A binder for this site has to cover exposed methionines and tyrosines while accommodating the charged and polar groups between them, which are costly to pull away from water. The target is the putative host cell surface-exposed lipoprotein Ltp-like HTH region domain-containing protein from Actinomycetes.

Target sequence: MAPVPSDEPAATTEPKPVETTEPIAEPIPAEETQAPEPPAPAVPAEFTSASIKATSYSQNMHMSKVGLYGQLTSEYGERFSPEAAQYGVDNVQADWNANALAKAKSYQENMAMSPELIREQLTSEYVEQFTPVEADFAIQHLND

The starting minibinder, 72 residues long: MRRRLLRRFERAFRSVPEEVQEHVRLYLRWVKDGAPFDLVERFARAYFKQEGLSPETISTLIEMLRFVYERR

All structures and effects described here come from computation, with no experiment behind them. Each candidate is made from, and compared with, the best design so far.

Does R25K reduce the binder's affinity for the target?

Result: No, predicted affinity increases, and the swap is kept. In helix 2, lysine preserves arginine's salt bridge to target E78 and contact with G77, but lets go of M1 and P3. Binder A35 also gains contact with target Y126, so the benefit may lie partly elsewhere.

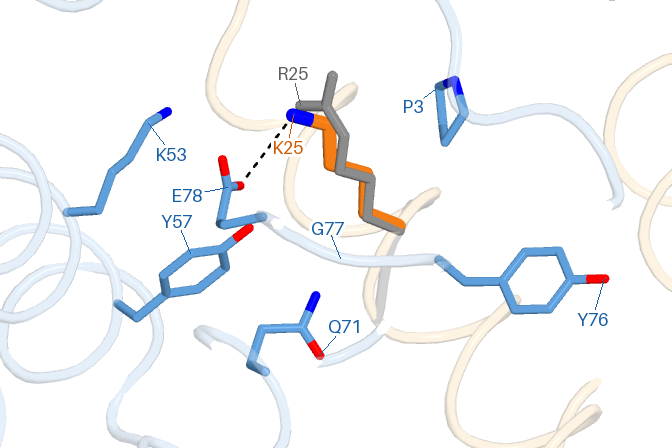
R25K, with the old side chain gray, the new one orange, and target residues including K53, G77 and E78 blue. Each close-up shows one of several predicted models, with close polar atoms joined by dashes; the text goes by what most predictions agree on, which may be fewer bonds.

Is R29Y/V68M bad news for binding?

Result: Yes, the prediction is very bad news. Binder R29 had hydrogen-bonded to target Q71 and the G67 backbone, while V68 in helix 4 touched target Y76. The candidate cannot be placed reliably, so its contacts are unknown, and neither swap can be singled out.

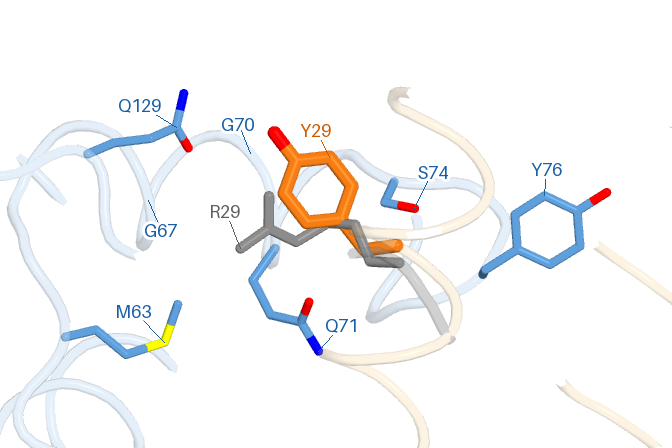
R29Y beside target G67, Q71 and S74.

Is the E22D variant predicted to bind more strongly?

Result: Yes, it appears to, and it is carried forward. The shorter acid in helix 2 retains the salt bridge to target K53 and contact with Y57. It loses a hydrogen bond to S56 and sits near the like-charged E78, so the contacts do not explain the gain.

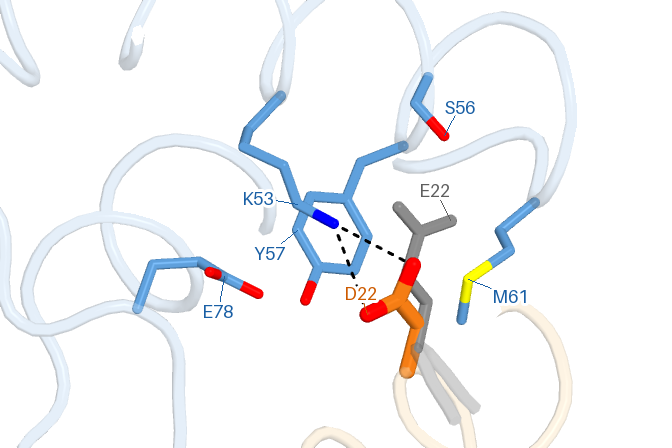
E22D among target K53, S56, Y57 and E78.

Does K25I/F43Y bind more tightly than the best design so far?

Result: No, it is modelled to bind far less tightly. I25 touches target Y76 and G77 but cannot pair with E78. In helix 3, Y43 gains a hydrogen bond to target S106 while losing M113 and Q121. Either swap could contribute.

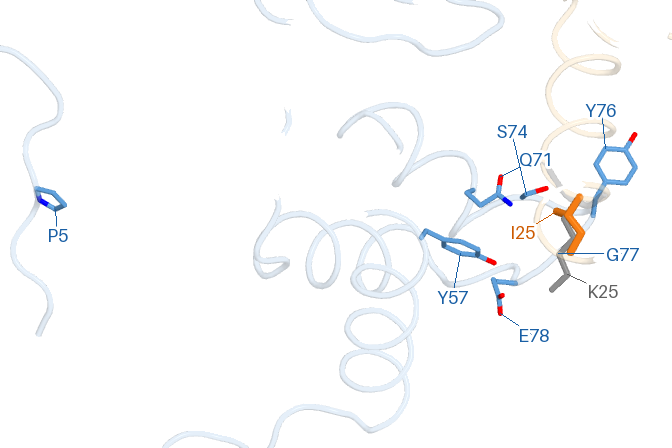
K25I near target Y76, G77 and E78.

Should F43L/A46N be avoided?

Result: No, it boosts predicted binding, and both swaps stay. L43 still rests against target Y107 and M111, though no longer M113 or Q121. N46 reaches target M111, where alanine had no consistent partner, and binder Q50 gains a hydrogen bond to target N110. Helix 3 may fit better, but the credit cannot be divided.

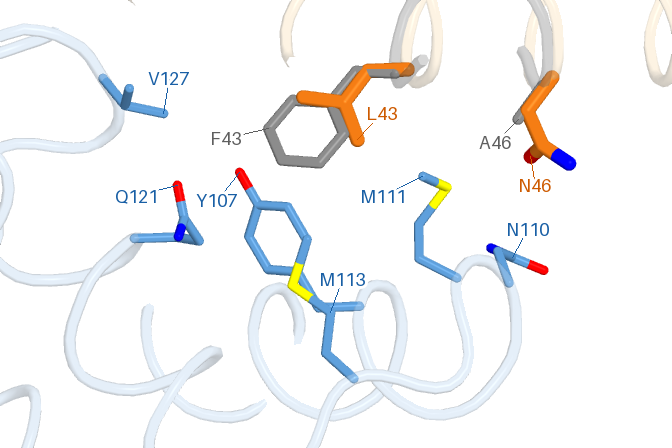
F43L/A46N with target Y107, N110 and M111.

Does Q50H reduce how well the binder holds onto the target?

Result: No, the computed hold is about the same, and Q50 stays. Histidine loses the hydrogen bond to target N110 and finds no lasting replacement, which suggests that this bond adds little.

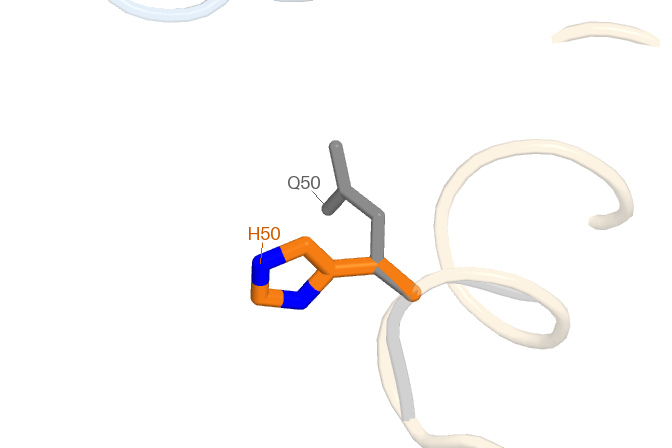
Q50H, with the old binder laid onto the new pose and no target residue near enough to draw.

Does R29M reduce affinity for the target?

Result: Yes, predicted affinity decreases. Methionine lies along target G70, Q71 and S74 as arginine does, but cannot donate the hydrogen bonds to Q71 and the G67 backbone. Binder L26 also loses target M63. Covering this patch is apparently insufficient without the polar tip.

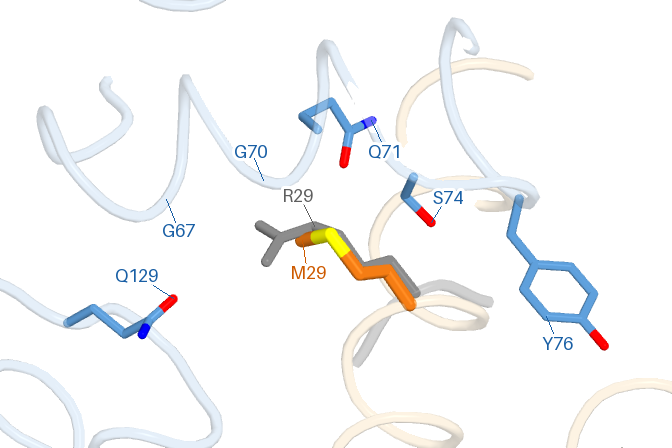
R29M against target G70, Q71 and S74.

Is K25E bad news for binding?

Result: Yes, binding is expected to weaken. Glutamate touches target P3, K16, Y76 and G77, but replaces the salt bridge to E78 with neighbouring negative charges, which probably repel.

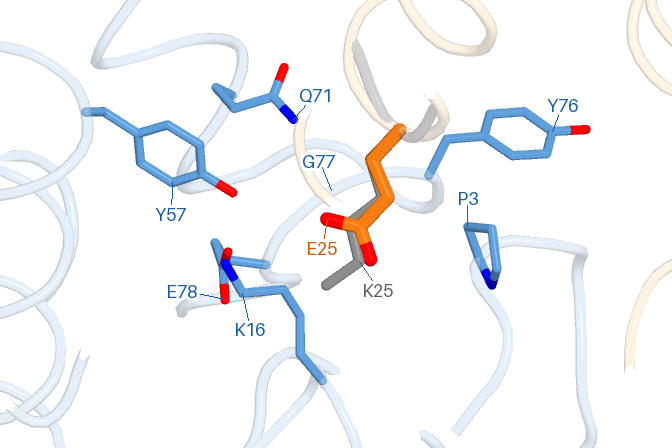
K25E near target K16, Y76 and E78, with the old binder laid onto the new pose.

Is the D22L/R29Q variant predicted to bind more strongly?

Result: No, it appears to bind more weakly. L22 still meets target Y57 and M61 but forfeits the salt bridge to K53. Q29 trades hydrogen bonds with target G67 and Q71 for ones with S74 and the E75 and Y76 backbone. These apparently fail to cover the combined losses.

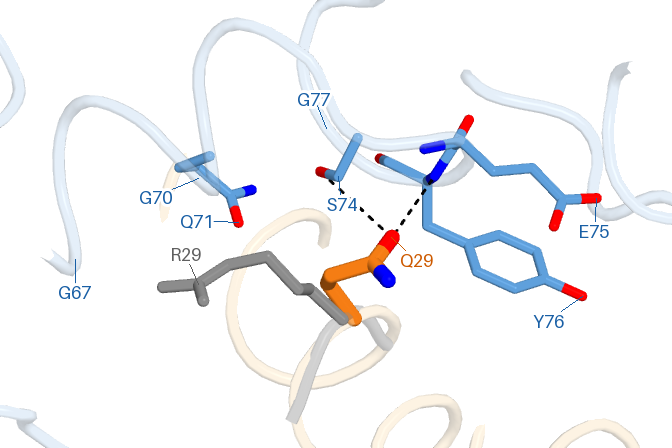
R29Q with target Q71, S74, E75 and Y76.

Does N46E bind more tightly than the best design so far?

Result: No, it is predicted to bind about as tightly, so N46 remains. Amide and acid both lean on target M111, suggesting that this position tolerates a negative charge.

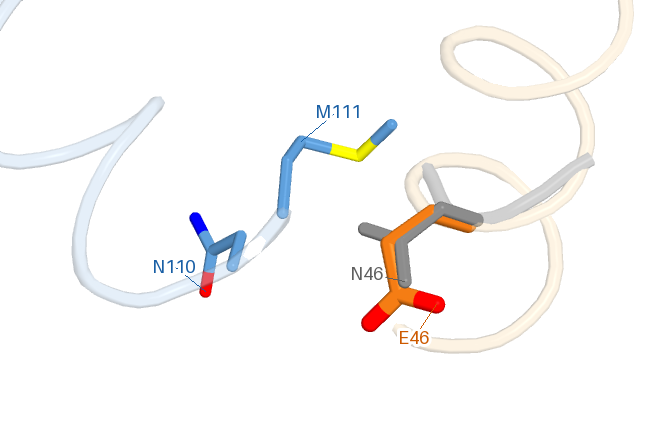
N46E beside target N110 and M111.

Should K25H be avoided?

Result: Yes, computed binding drops. Histidine maintains contact with target G77 but loses the salt bridge to E78. Being shorter and mostly uncharged at neutral pH, it is probably a poor substitute for lysine.

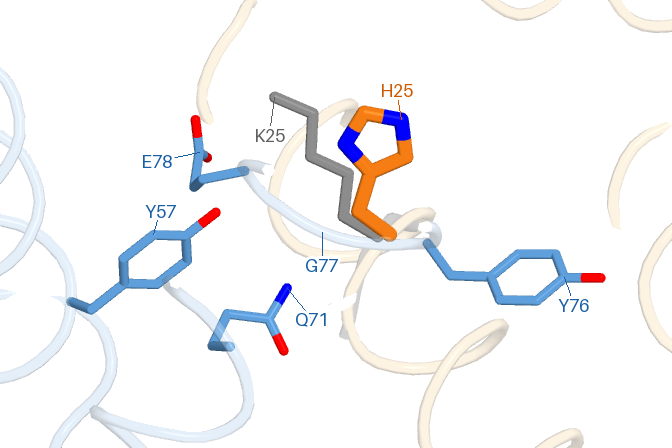
K25H near target G77 and E78.

Does A35L/R42K loosen the binder's hold on the target?

Result: Yes, the predicted hold is greatly reduced. In a binder loop, L35 adds target V127 to alanine's contact with Y126, and K42 in helix 3 settles against target M111, which arginine only grazed. Binder K25 comes near the like-charged target K53, but the contacts do not clearly explain so large a loss.

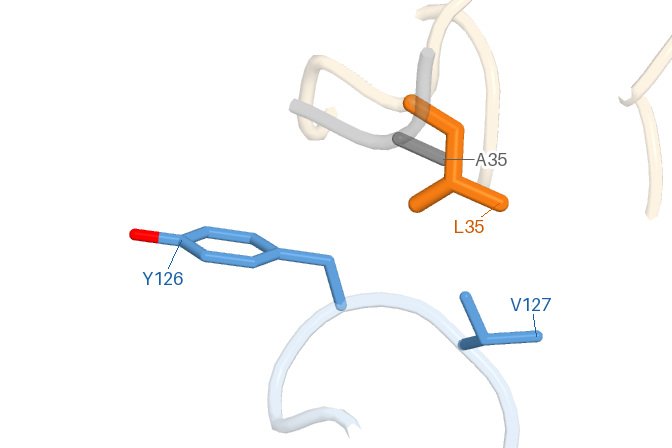
A35L beside target Y126 and V127.

Does R29L/V68W reduce affinity for the target?

Result: Yes, modelled affinity falls sharply. L29 touches target G70 and S74 but lacks arginine's hydrogen bonds, and W68 loses valine's contact with target Y76. The salt bridge from binder D22 to target K53 also disappears, so several losses may add up.

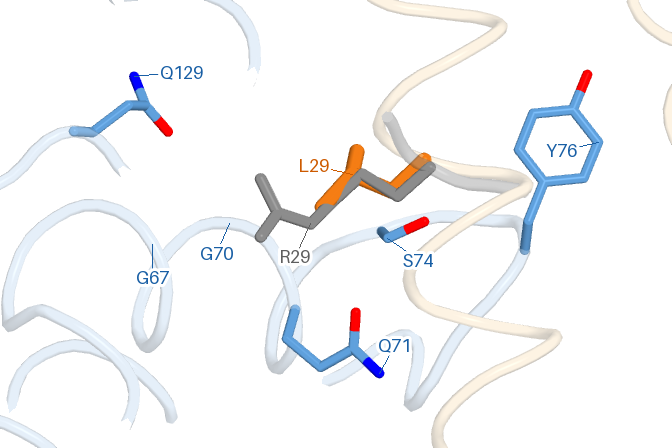
R29L among target G67, G70, Q71 and S74.

Is V68L bad news for binding?

Result: No, the prediction is neither good nor bad, and V68 stays. Leucine meets target Y76 as valine does, so either modest aliphatic side chain seems adequate beside this ring.

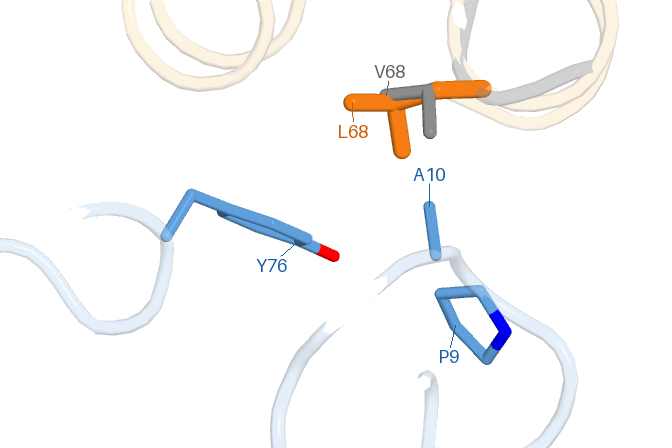
V68L near target P9, A10 and Y76, with the old binder laid onto the new pose.

Is the K25Y variant predicted to bind more strongly?

Result: No, it appears to bind far more weakly. Tyrosine keeps target G77 and adds Y76 but gives up the salt bridge to E78. Other replacements lose that bridge at less cost, so the ring's bulk may be a further burden.

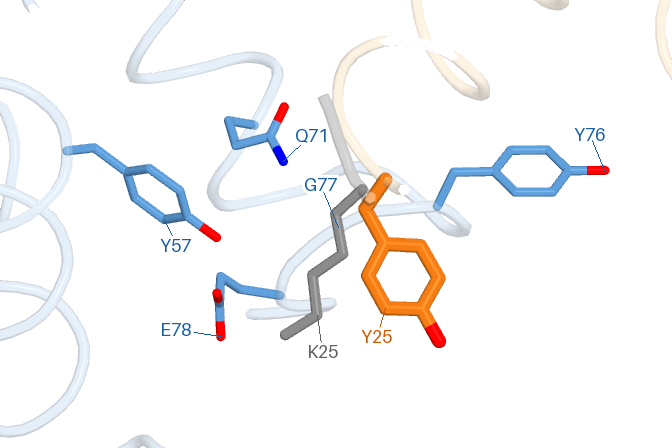
K25Y with target Y76, G77 and E78.

Does K25I alone bind more tightly than the best design so far?

Result: No, it is computed to bind less tightly. Isoleucine gains target Y76 and loses E78, while binder D22 and L26 lose target K53 and M63, respectively. A new salt bridge from binder K32 to target E75 does not appear to compensate. The larger drop with K25I/F43Y hints that F43Y also hurts, though the parent designs differ.

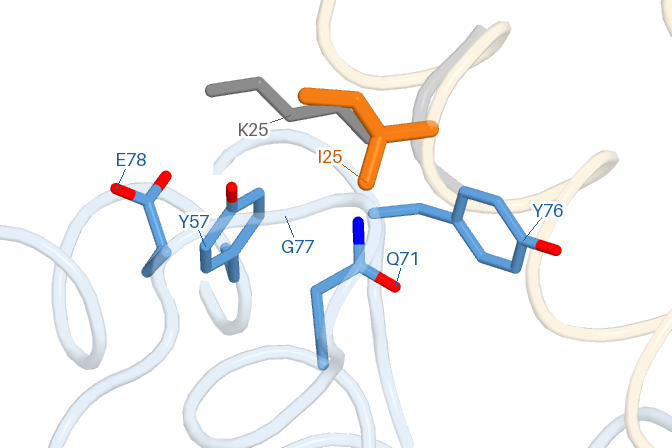
K25I among target Q71, Y76, G77 and E78.

Should K32A/T60I be avoided?

Result: Not necessarily; it is predicted to be neutral, and is not carried forward. Alanine in helix 2 still touches target Y76, suggesting that lysine's length and charge are dispensable here. Position 60 in helix 4 has no persistent target contact before or after.

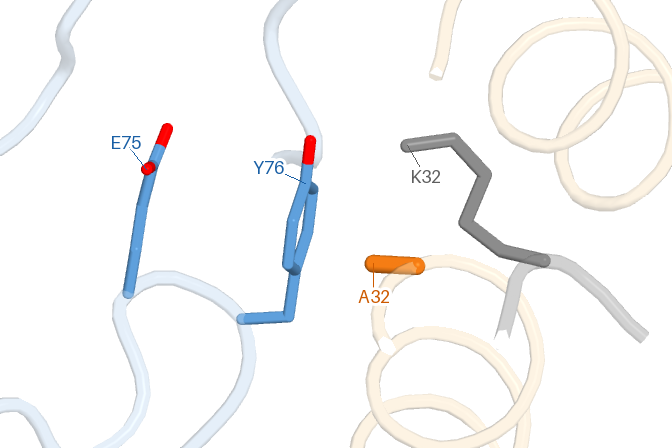
K32A beside target E75 and Y76.

The best design overall carries E22D/R25K/F43L/A46N and is predicted to bind far better than the starting one.

Final sequence: MRRRLLRRFERAFRSVPEEVQDHVKLYLRWVKDGAPFDLVERLARNYFKQEGLSPETISTLIEMLRFVYERR

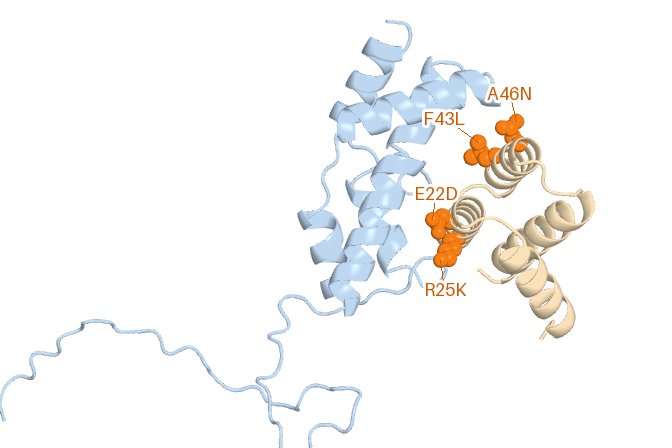
The whole final complex, with the target pale blue, the binder pale orange and the side chains changed by E22D/R25K/F43L/A46N as orange spheres.

The predictions favor a binder whose helix 2 supplies specific polar partners. Position 25 does best with lysine, paired with target E78, and position 29 with arginine, hydrogen-bonded to target Q71 and the G67 backbone. At position 22, aspartate is preferred to glutamate opposite target K53. Around these, binder E18 also pairs with K53, H23 and L26 cover target M61, L28 meets target Y76, and W30 hydrogen-bonds to the target V127 backbone, although no swap tests these positions.

In helix 3, the predictions favor L43 and N46 together against the target's Y107 and M111 patch, with glutamate equally acceptable at 46. Valine or leucine serves at binder position 68, and Q50H and K32A/T60I make little difference.

They argue against acidic, aromatic or branched hydrophobic replacements for binder K25, against giving up R29, and against the A35L/R42K pair. On this surface, extra nonpolar contact is not expected to repay the loss of the salt bridge at position 25 or the hydrogen bonds at position 29.